Biochemist: The target is a DUF4440 domain-containing protein from Pseudoduganella rivuli.

Target sequence: MPMAAIQTLDFTCGGSAPYHRAMNTVEELLACEAARARALVERDYGTLAALLADDLLHVHSTGQVHCKDAYLAYVRGPLAFLSVERHGLKVTMLGKAALMTGAMSNVMQPPGPVAPVTVQSHVVQLWTASSTGWRLAVFQATRLPPMAQ

Starting minibinder: SDDDDEYYYAAVVEIEDEDGKEYTVAFWADADEDDDDDRVQLYGFLYDEDGEGDELFEGDVEVEFVDDDEIEVEVDVLGKKRKVTLKVKKRR

Structure prediction before any mutation:
Amino acid sequence: MPMAAIQTLDFTCGGSAPYHRAMNTVEELLACEAARARALVERDYGTLAALLADDLLHVHSTGQVHCKDAYLAYVRGPLAFLSVERHGLKVTMLGKAALMTGAMSNVMQPPGPVAPVTVQSHVVQLWTASSTGWRLAVFQATRLPPMAQ
Amino acid sequence: SDDDDEYYYAAVVEIEDEDGKEYTVAFWADADEDDDDDRVQLYGFLYDEDGEGDELFEGDVEVEFVDDDEIEVEVDVLGKKRKVTLKVKKRR
């Protein structure tokens, strides 16, 4: 049975297209974001770096801004991402760029003898095309309030 | 790798707001001996007793005291200036 979802999931974001079927652009971008989330959890810094533009602008929910090198240093630090989940992702193509929006729910483990915590945000991302695939150029998170759900 | 030993500074502290509600803050900073020694990039992660957390603070802060394995920084957390001592940790 042909499974388009399975073949689209074989595409390596930031790399060469799979030989079975070329994914459409939105499928590629969703696979890139899934790969980015997985790389954070697994501490796969090589994959993470390949998914980030050299001129990355990463805006944390606190308003702090990181360039690519500072962001990579941050994620190599002692804060662990136990899970990174995305919900309601929407992709809007803007020529050779793509706007991606949606919620993010992270379970994170701070350093020391503390319990894991959940941080929820709404995220706006800009992806840009390059010769090697899609790269995340802008990431901006806005903290969702911890009020009554 | 070329520079196998990477370091960071860290502390976990418990603090209270003006109403006596307790929070835990995990602070950490990258060790960087090649830059200006009187400033570090400080990160914080705060959570409350209900298990809800947030990235609290990050920014360029002055180091008020430097030791072989400790730094001291002053930060504004929950409306109050606080001195926090971070100890060096080795990344695995």

Structural biologist: Every structure and change in binding here is computed by a model, not measured.

Biochemist: What comes of asparagine in place of the binder's Tyr8, with aspartate in place of Gly53?

Structural biologist: Predicted affinity is lower. Tyr8, on strand 1, rests on target Pro78, and Gly53, on strand 4, hydrogen-bonds through its backbone to target Arg143. The mutant cannot be placed reliably, and either mutation could be responsible.

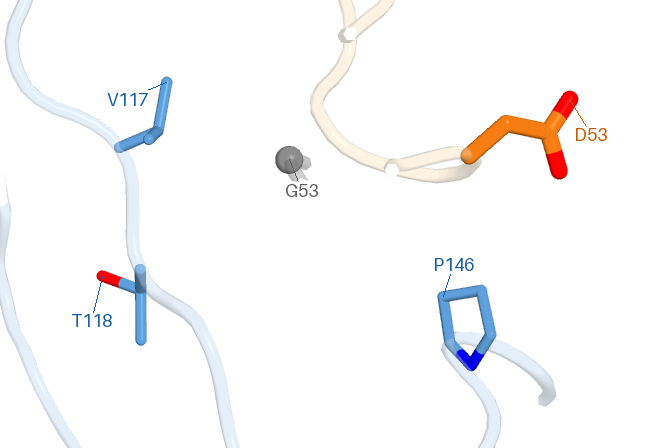
Aspartate in place of Gly53, overlaid on the earlier pose near Val117, Thr118 and Pro146, with the old residue gray, the new orange and the target blue. Throughout, dashed lines are the polar contacts of just the one model drawn; the text goes by what most predictions agree on, which may be fewer bonds.

Biochemist: Isoleucine in place of Thr24, on strand 2?

Structural biologist: That is expected to hurt. Threonine only grazes target Val114, and with isoleucine the binding pose is uncertain.

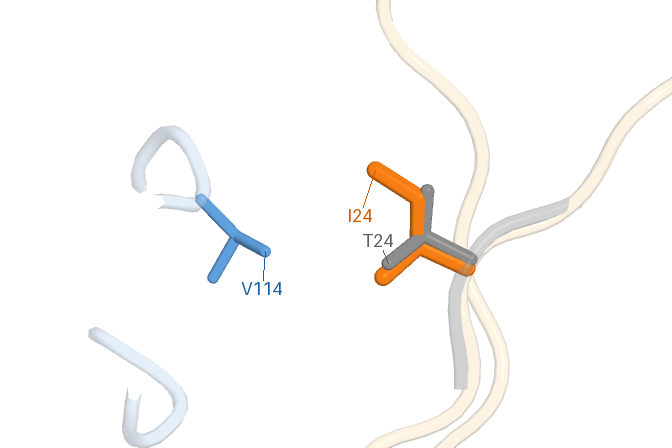
Isoleucine in place of Thr24, overlaid on the earlier pose by target Val114.

Biochemist: And valine in place of Thr24?

Structural biologist: Again predicted affinity is lower, with no dependable pose. Valine matches threonine's size, so the hydroxyl both mutants lack may matter more than bulk.

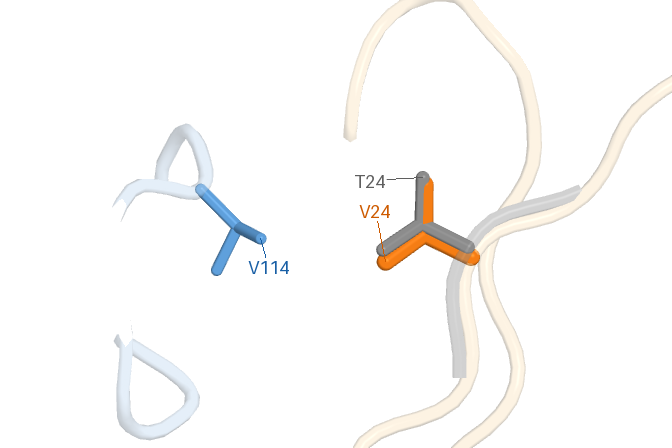
Valine in place of Thr24, overlaid on the earlier pose by target Val114.

Biochemist: How about glutamine in place of Tyr43, on strand 3, and asparagine in place of Gly51, on strand 4?

Structural biologist: Predicted affinity is much higher, making this the incumbent. Gln43 keeps tyrosine's contact with target Tyr74 but loses His66, while Asn51 just brushes Ala115. Binder Tyr8, Ala26 and Trp28 gain target Pro111, Val114 and Pro110 respectively, although strand 4 loses some contacts. A snugger fit against that nonpolar loop may explain the gain, but neither mutation can claim it alone.

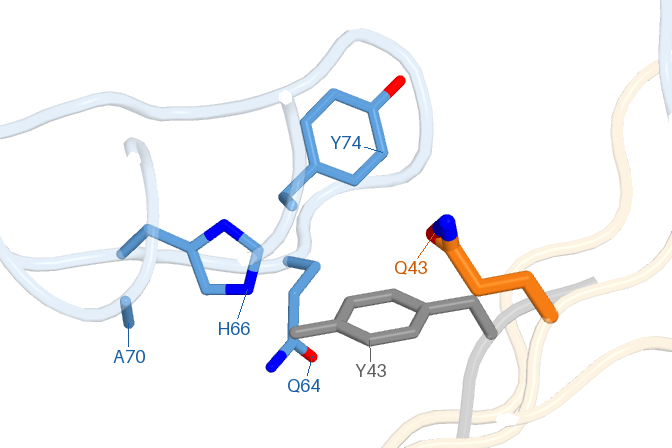
Glutamine in place of Tyr43, near target Gln64, His66, Ala70 and Tyr74.

Biochemist: Histidine in place of Tyr8, plus arginine in place of Gln41 on strand 3?

Structural biologist: They are expected to hurt badly. Tyr8 lies against target Pro78 and Pro111, whereas Gln41 hardly reaches Gln64 and His66. Prolines stack well on tyrosine, so a smaller, more polar ring may be costly, but the mutant has no trustworthy pose to inspect.

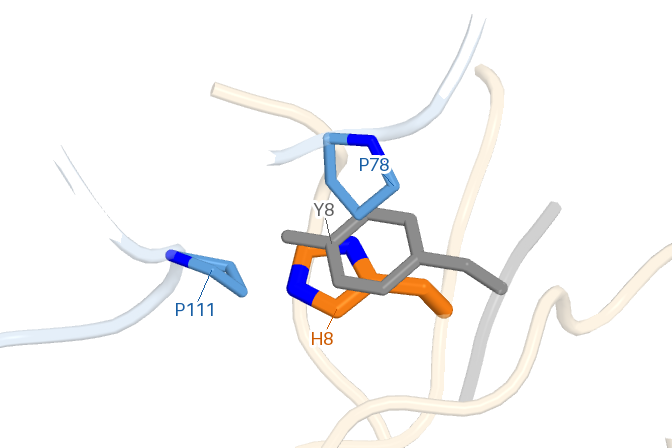
Histidine in place of Tyr8, with target Pro78 and Pro111.

Biochemist: What about tyrosine in place of Gln43, with threonine in place of Glu52 on strand 4?

Structural biologist: Predicted affinity is higher, and both mutations join the incumbent. Like glutamine, the restored tyrosine touches target Tyr74, but it also packs against His66 and hydrogen-bonds to it. Neither residue at binder position 52 makes lasting contact. Tyrosine is therefore the likelier contributor, which suggests glutamine was not behind the earlier gain.

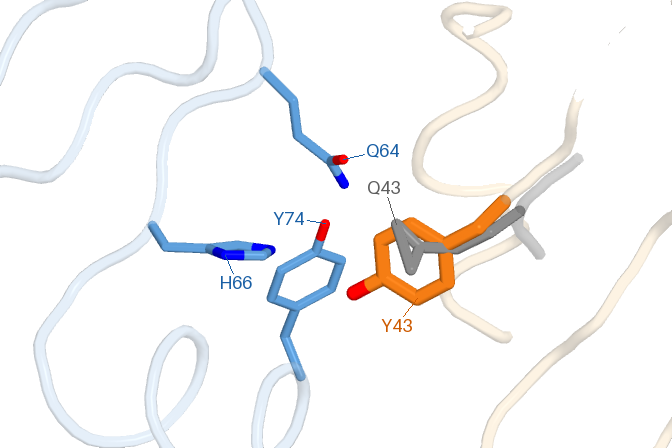
Tyrosine in place of Gln43, beside target Gln64, His66 and Tyr74.

Biochemist: Leucine in place of Gln41, and glutamate in place of Asp68?

Structural biologist: The pair is expected to hurt. Leucine gives up glutamine's faint contact with target Gln64 and His66, polar neighbors that may suit an amide better. Binder loop position 68 stays clear of the target either way, so the contacts explain little.

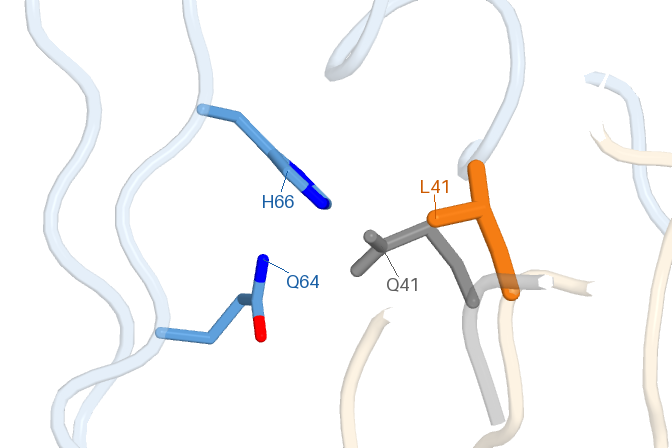
Leucine in place of Gln41, near target Gln64 and His66.

Biochemist: Histidine in place of Tyr43, together with aspartate in place of Glu55?

Structural biologist: Predicted affinity is far lower. His43 retains target Tyr74 but loses both the packing and the hydrogen bond with His66. On strand 4, Asp55 still hydrogen-bonds to target Ser61 and touches Thr62, but lacks glutamate's contacts with Met108 and Val119. Binder Phe57 also leaves target Thr62 and Gln64. Both replacements are shorter, so lost reach is a plausible cause.

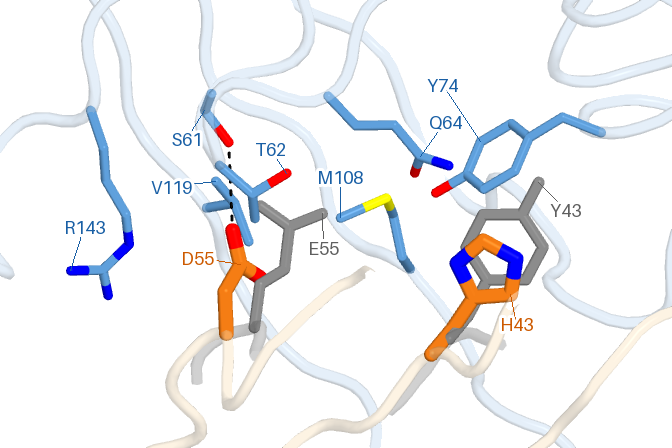
Histidine in place of Tyr43 and aspartate in place of Glu55, with target Ser61, Thr62, Gln64, Tyr74, Met108, Val119 and Arg143.

Biochemist: Asparagine in place of Asp50?

Structural biologist: Predicted affinity is about the same. Neither side chain engages the target from this loop, so the charge seems unimportant.

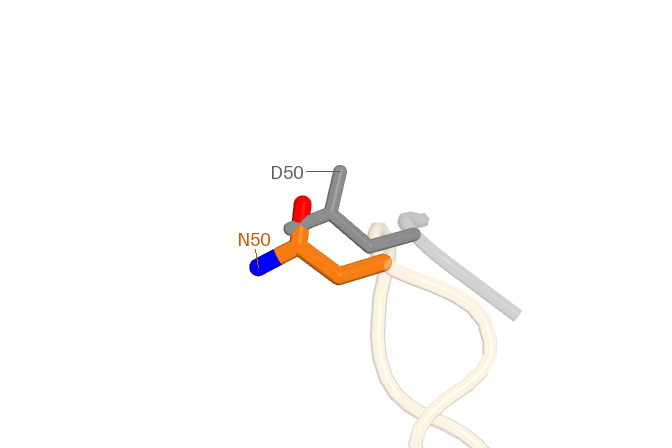
Asparagine in place of Asp50, with no target residue close enough to draw.

Biochemist: And leucine in place of Arg91, in the binder's tail?

Structural biologist: This is expected to help, and it becomes the incumbent. Arginine only skims target Arg76, Gly77 and Pro78, whereas leucine settles onto Gly77 and Pro78, a surface that probably prefers a nonpolar partner. Binder Arg92 now hydrogen-bonds to target Tyr45 and the Arg76 backbone, and lies against Arg43 despite their like charges.

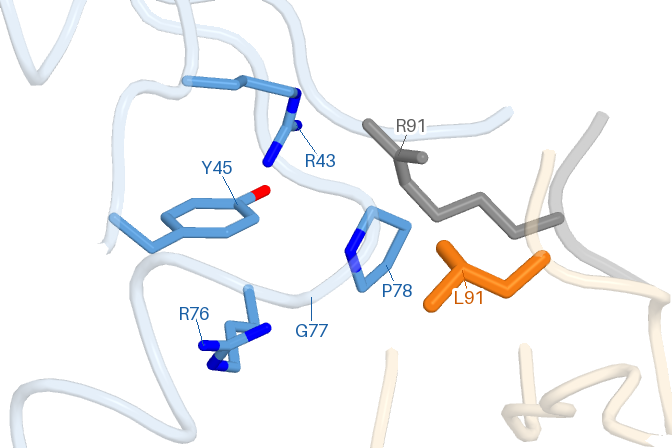
Leucine in place of Arg91, with target Arg43, Tyr45, Arg76, Gly77 and Pro78.

Biochemist: Glycine in place of Glu6, with alanine in place of Gly53?

Structural biologist: Little change in affinity is predicted, so the incumbent stays. Binder loop position 6 has no regular target contact before or after. Ala53 packs against target Val117, which glycine scarcely touches, and its backbone hydrogen-bonds to Arg143. Losses at binder Ala26, Phe45 and Glu55 may offset that.

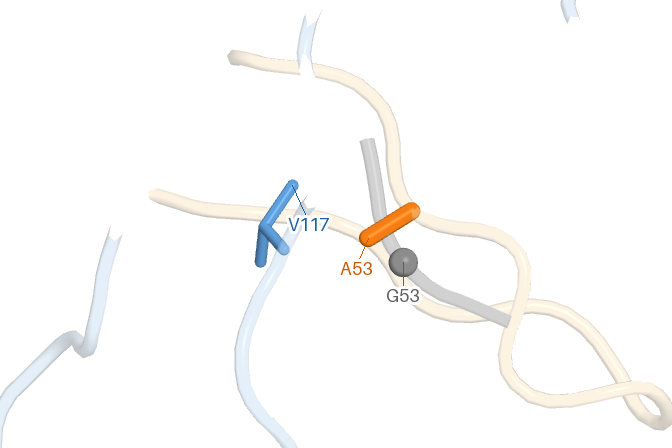
Alanine in place of Gly53, next to target Val117.

Biochemist: Phenylalanine in place of Asp30, on strand 2?

Structural biologist: It is expected to hurt a great deal. Aspartate barely meets target Ala73, while the ring lies on Gly77 and Pro78. Added contact doesn't explain a loss, though the ring might crowd the patch that binder Leu91 already uses.

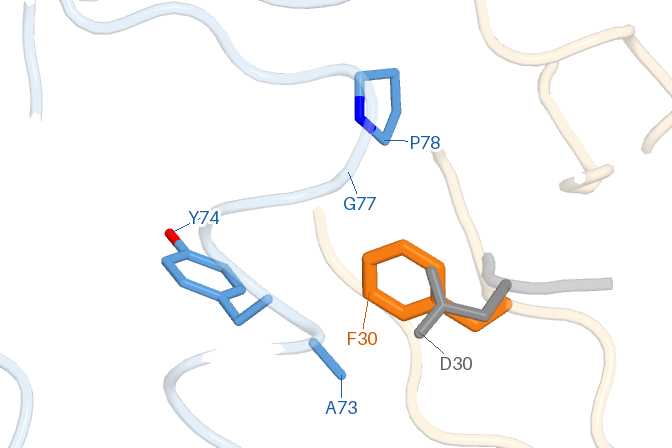
Phenylalanine in place of Asp30, near target Ala73, Tyr74, Gly77 and Pro78.

Biochemist: Glutamate in place of Asp54, on strand 4?

Structural biologist: Predicted affinity hardly moves. Aspartate forms a salt bridge with target Arg143, while the longer glutamate only brushes Arg143 and Val117. The bridge apparently adds little.

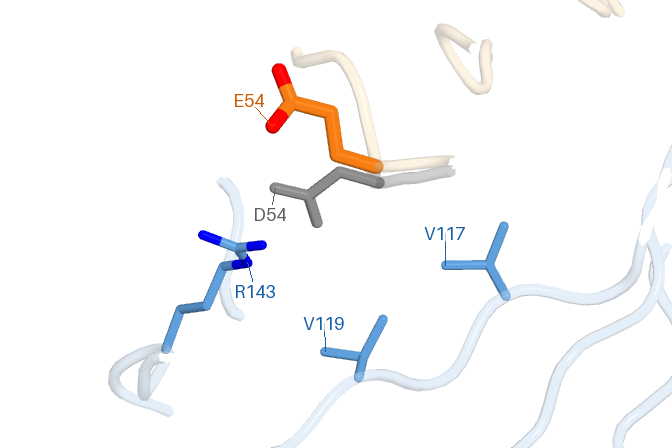
Glutamate in place of Asp54, with target Val117, Val119 and Arg143.

Biochemist: What of arginine in place of Val12, and phenylalanine in place of Gly59?

Structural biologist: Predicted affinity is much lower. Val12, on strand 1, nestles against target Pro113 and Val114, which arginine merely grazes. Binder loop position 59 remains at the fringe of target Gln64, and binder Tyr43 loses its packing against His66. A long, charged side chain probably suits the nonpolar loop poorly, though phenylalanine may share the blame.

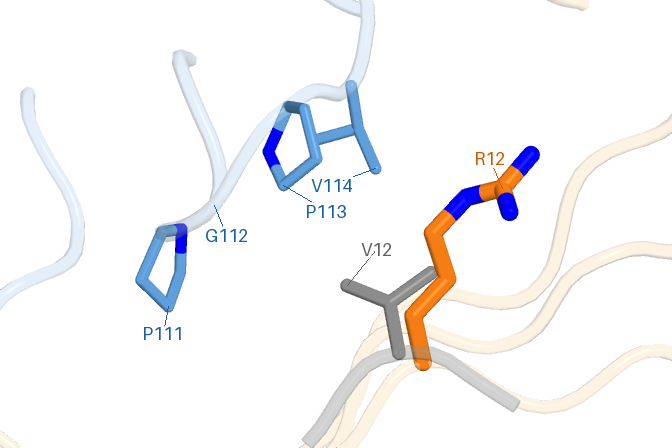
Arginine in place of Val12, by target Pro111, Gly112, Pro113 and Val114.

Biochemist: Isoleucine in place of Tyr47, with alanine in place of Gly53?

Structural biologist: Together they leave predicted affinity roughly level. On strand 3, Tyr47 covers target Val114, Ala115 and Val117 and hydrogen-bonds to the Ala115 backbone; isoleucine keeps only Val117. However, Ala53 packs against Val117, and both it and binder Asn51 form backbone hydrogen bonds with target Thr118, perhaps compensating.

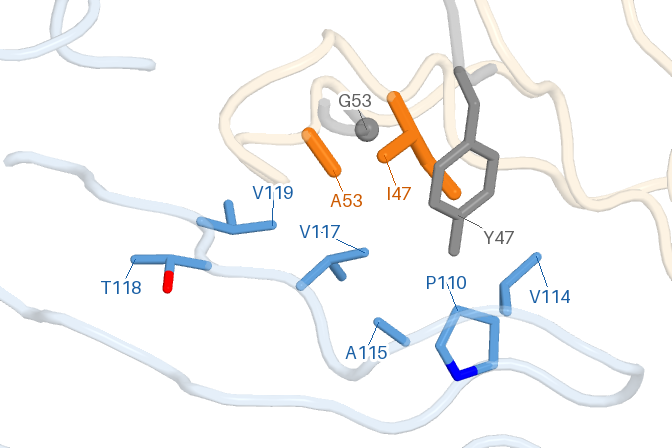
Isoleucine in place of Tyr47 and alanine in place of Gly53, with target Pro110, Val114, Ala115, Val117, Thr118 and Val119.

Biochemist: Phenylalanine in place of Gln41?

Structural biologist: The mutation is expected to hurt. In the incumbent, Gln41 hydrogen-bonds to target Gln64. The ring cannot, making only glancing contact there and at His66, and binder Phe57 comes off target Thr62 and Gln64. With arginine and leucine also appearing in poorer mutants, a neutral amide seems the best fit.

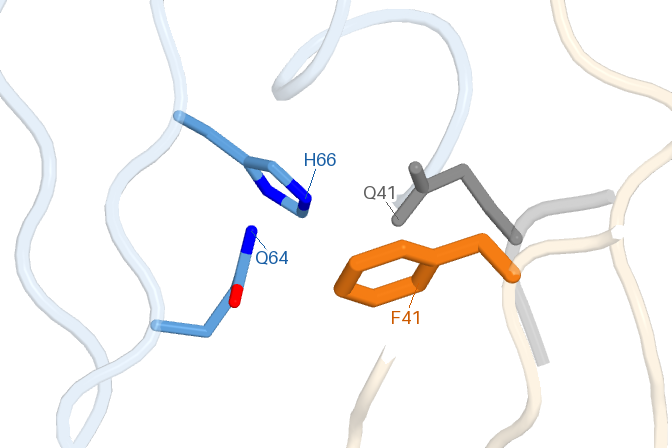
Phenylalanine in place of Gln41, near target Gln64 and His66.

Biochemist: Alanine in place of Gly53, on its own?

Structural biologist: Predicted affinity is essentially unchanged. The methyl group adds packing against target Val117, but binder Phe45 loses target Leu79 and binder Glu55 loses Met108. This suggests that the mutations paired with it earlier, at Glu6 and Tyr47, are also close to neutral.

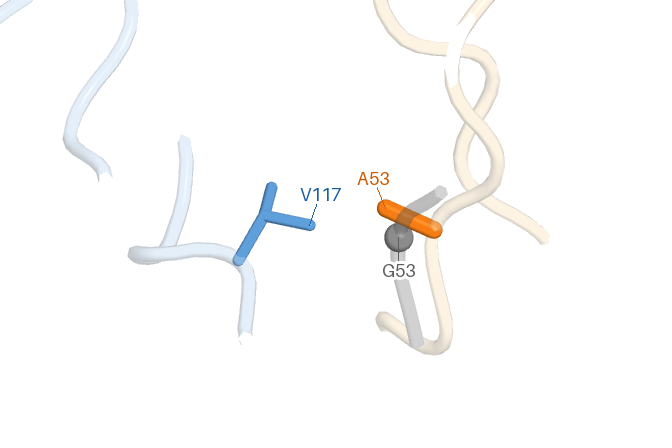
Alanine in place of Gly53, beside target Val117.

Biochemist: Serine in place of Asp5?

Structural biologist: That is expected to make no real difference. Neither residue in this binder loop holds any contact with the target.

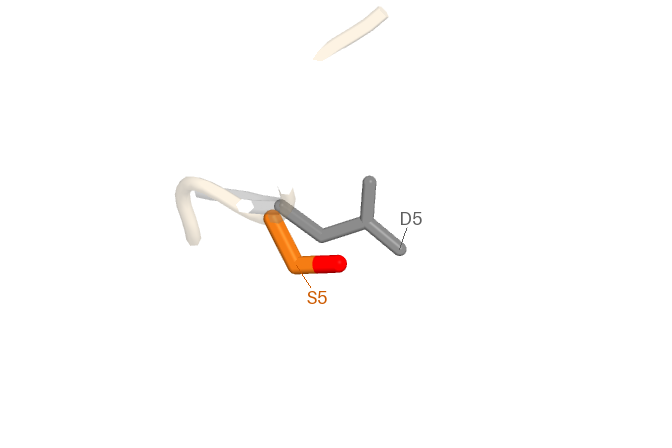
Serine in place of Asp5, with no target residue near enough to draw.

Biochemist: Which design comes out best overall?

Structural biologist: The incumbent, carrying asparagine in place of Gly51, threonine in place of Glu52 and leucine in place of Arg91. Its interface is confidently modelled, and its predicted affinity is far higher than at the start.

Final sequence: SDDDDEYYYAAVVEIEDEDGKEYTVAFWADADEDDDDDRVQLYGFLYDEDNTGDELFEGDVEVEFVDDDEIEVEVDVLGKKRKVTLKVKKLR

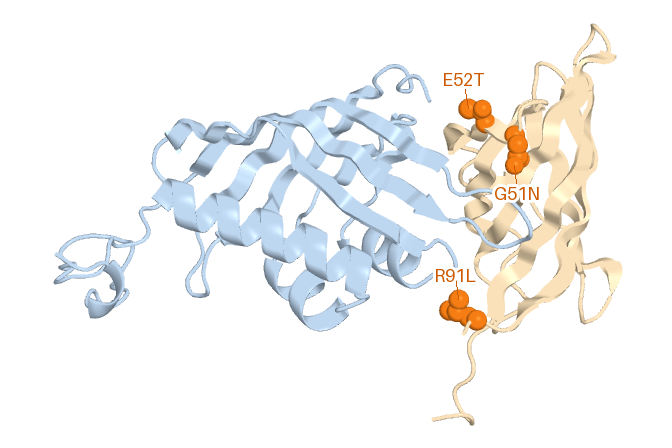
The final complex, with the target pale blue, the binder pale orange and side chains that differ from the start as orange spheres.

Biochemist: So what does this target want from a binder?

Structural biologist: The predictions favor aromatic and nonpolar cover for the target's Pro78, Leu79 and the stretch from Met108 to Val117. Binder Tyr8, Trp28 and Phe45 supply rings, with compact Val12 and Ala26 alongside, while Tyr47 appears replaceable by isoleucine. Leucine at binder position 91 suits target Gly77 and Pro78, with Arg92 hydrogen-bonding nearby.

The more polar side favors binder Tyr43 against target His66 and Tyr74, binder Gln41 at target Gln64, and binder Glu55 reaching from target Ser61 to Val119.

The predictions discourage nonpolar replacements for binder Thr24 and phenylalanine at 30 or 41. Less certainly, since those mutations come in pairs, they argue against shortening 8, 43 or 55, or putting arginine at 12. Extra contact alone does not promise higher predicted affinity.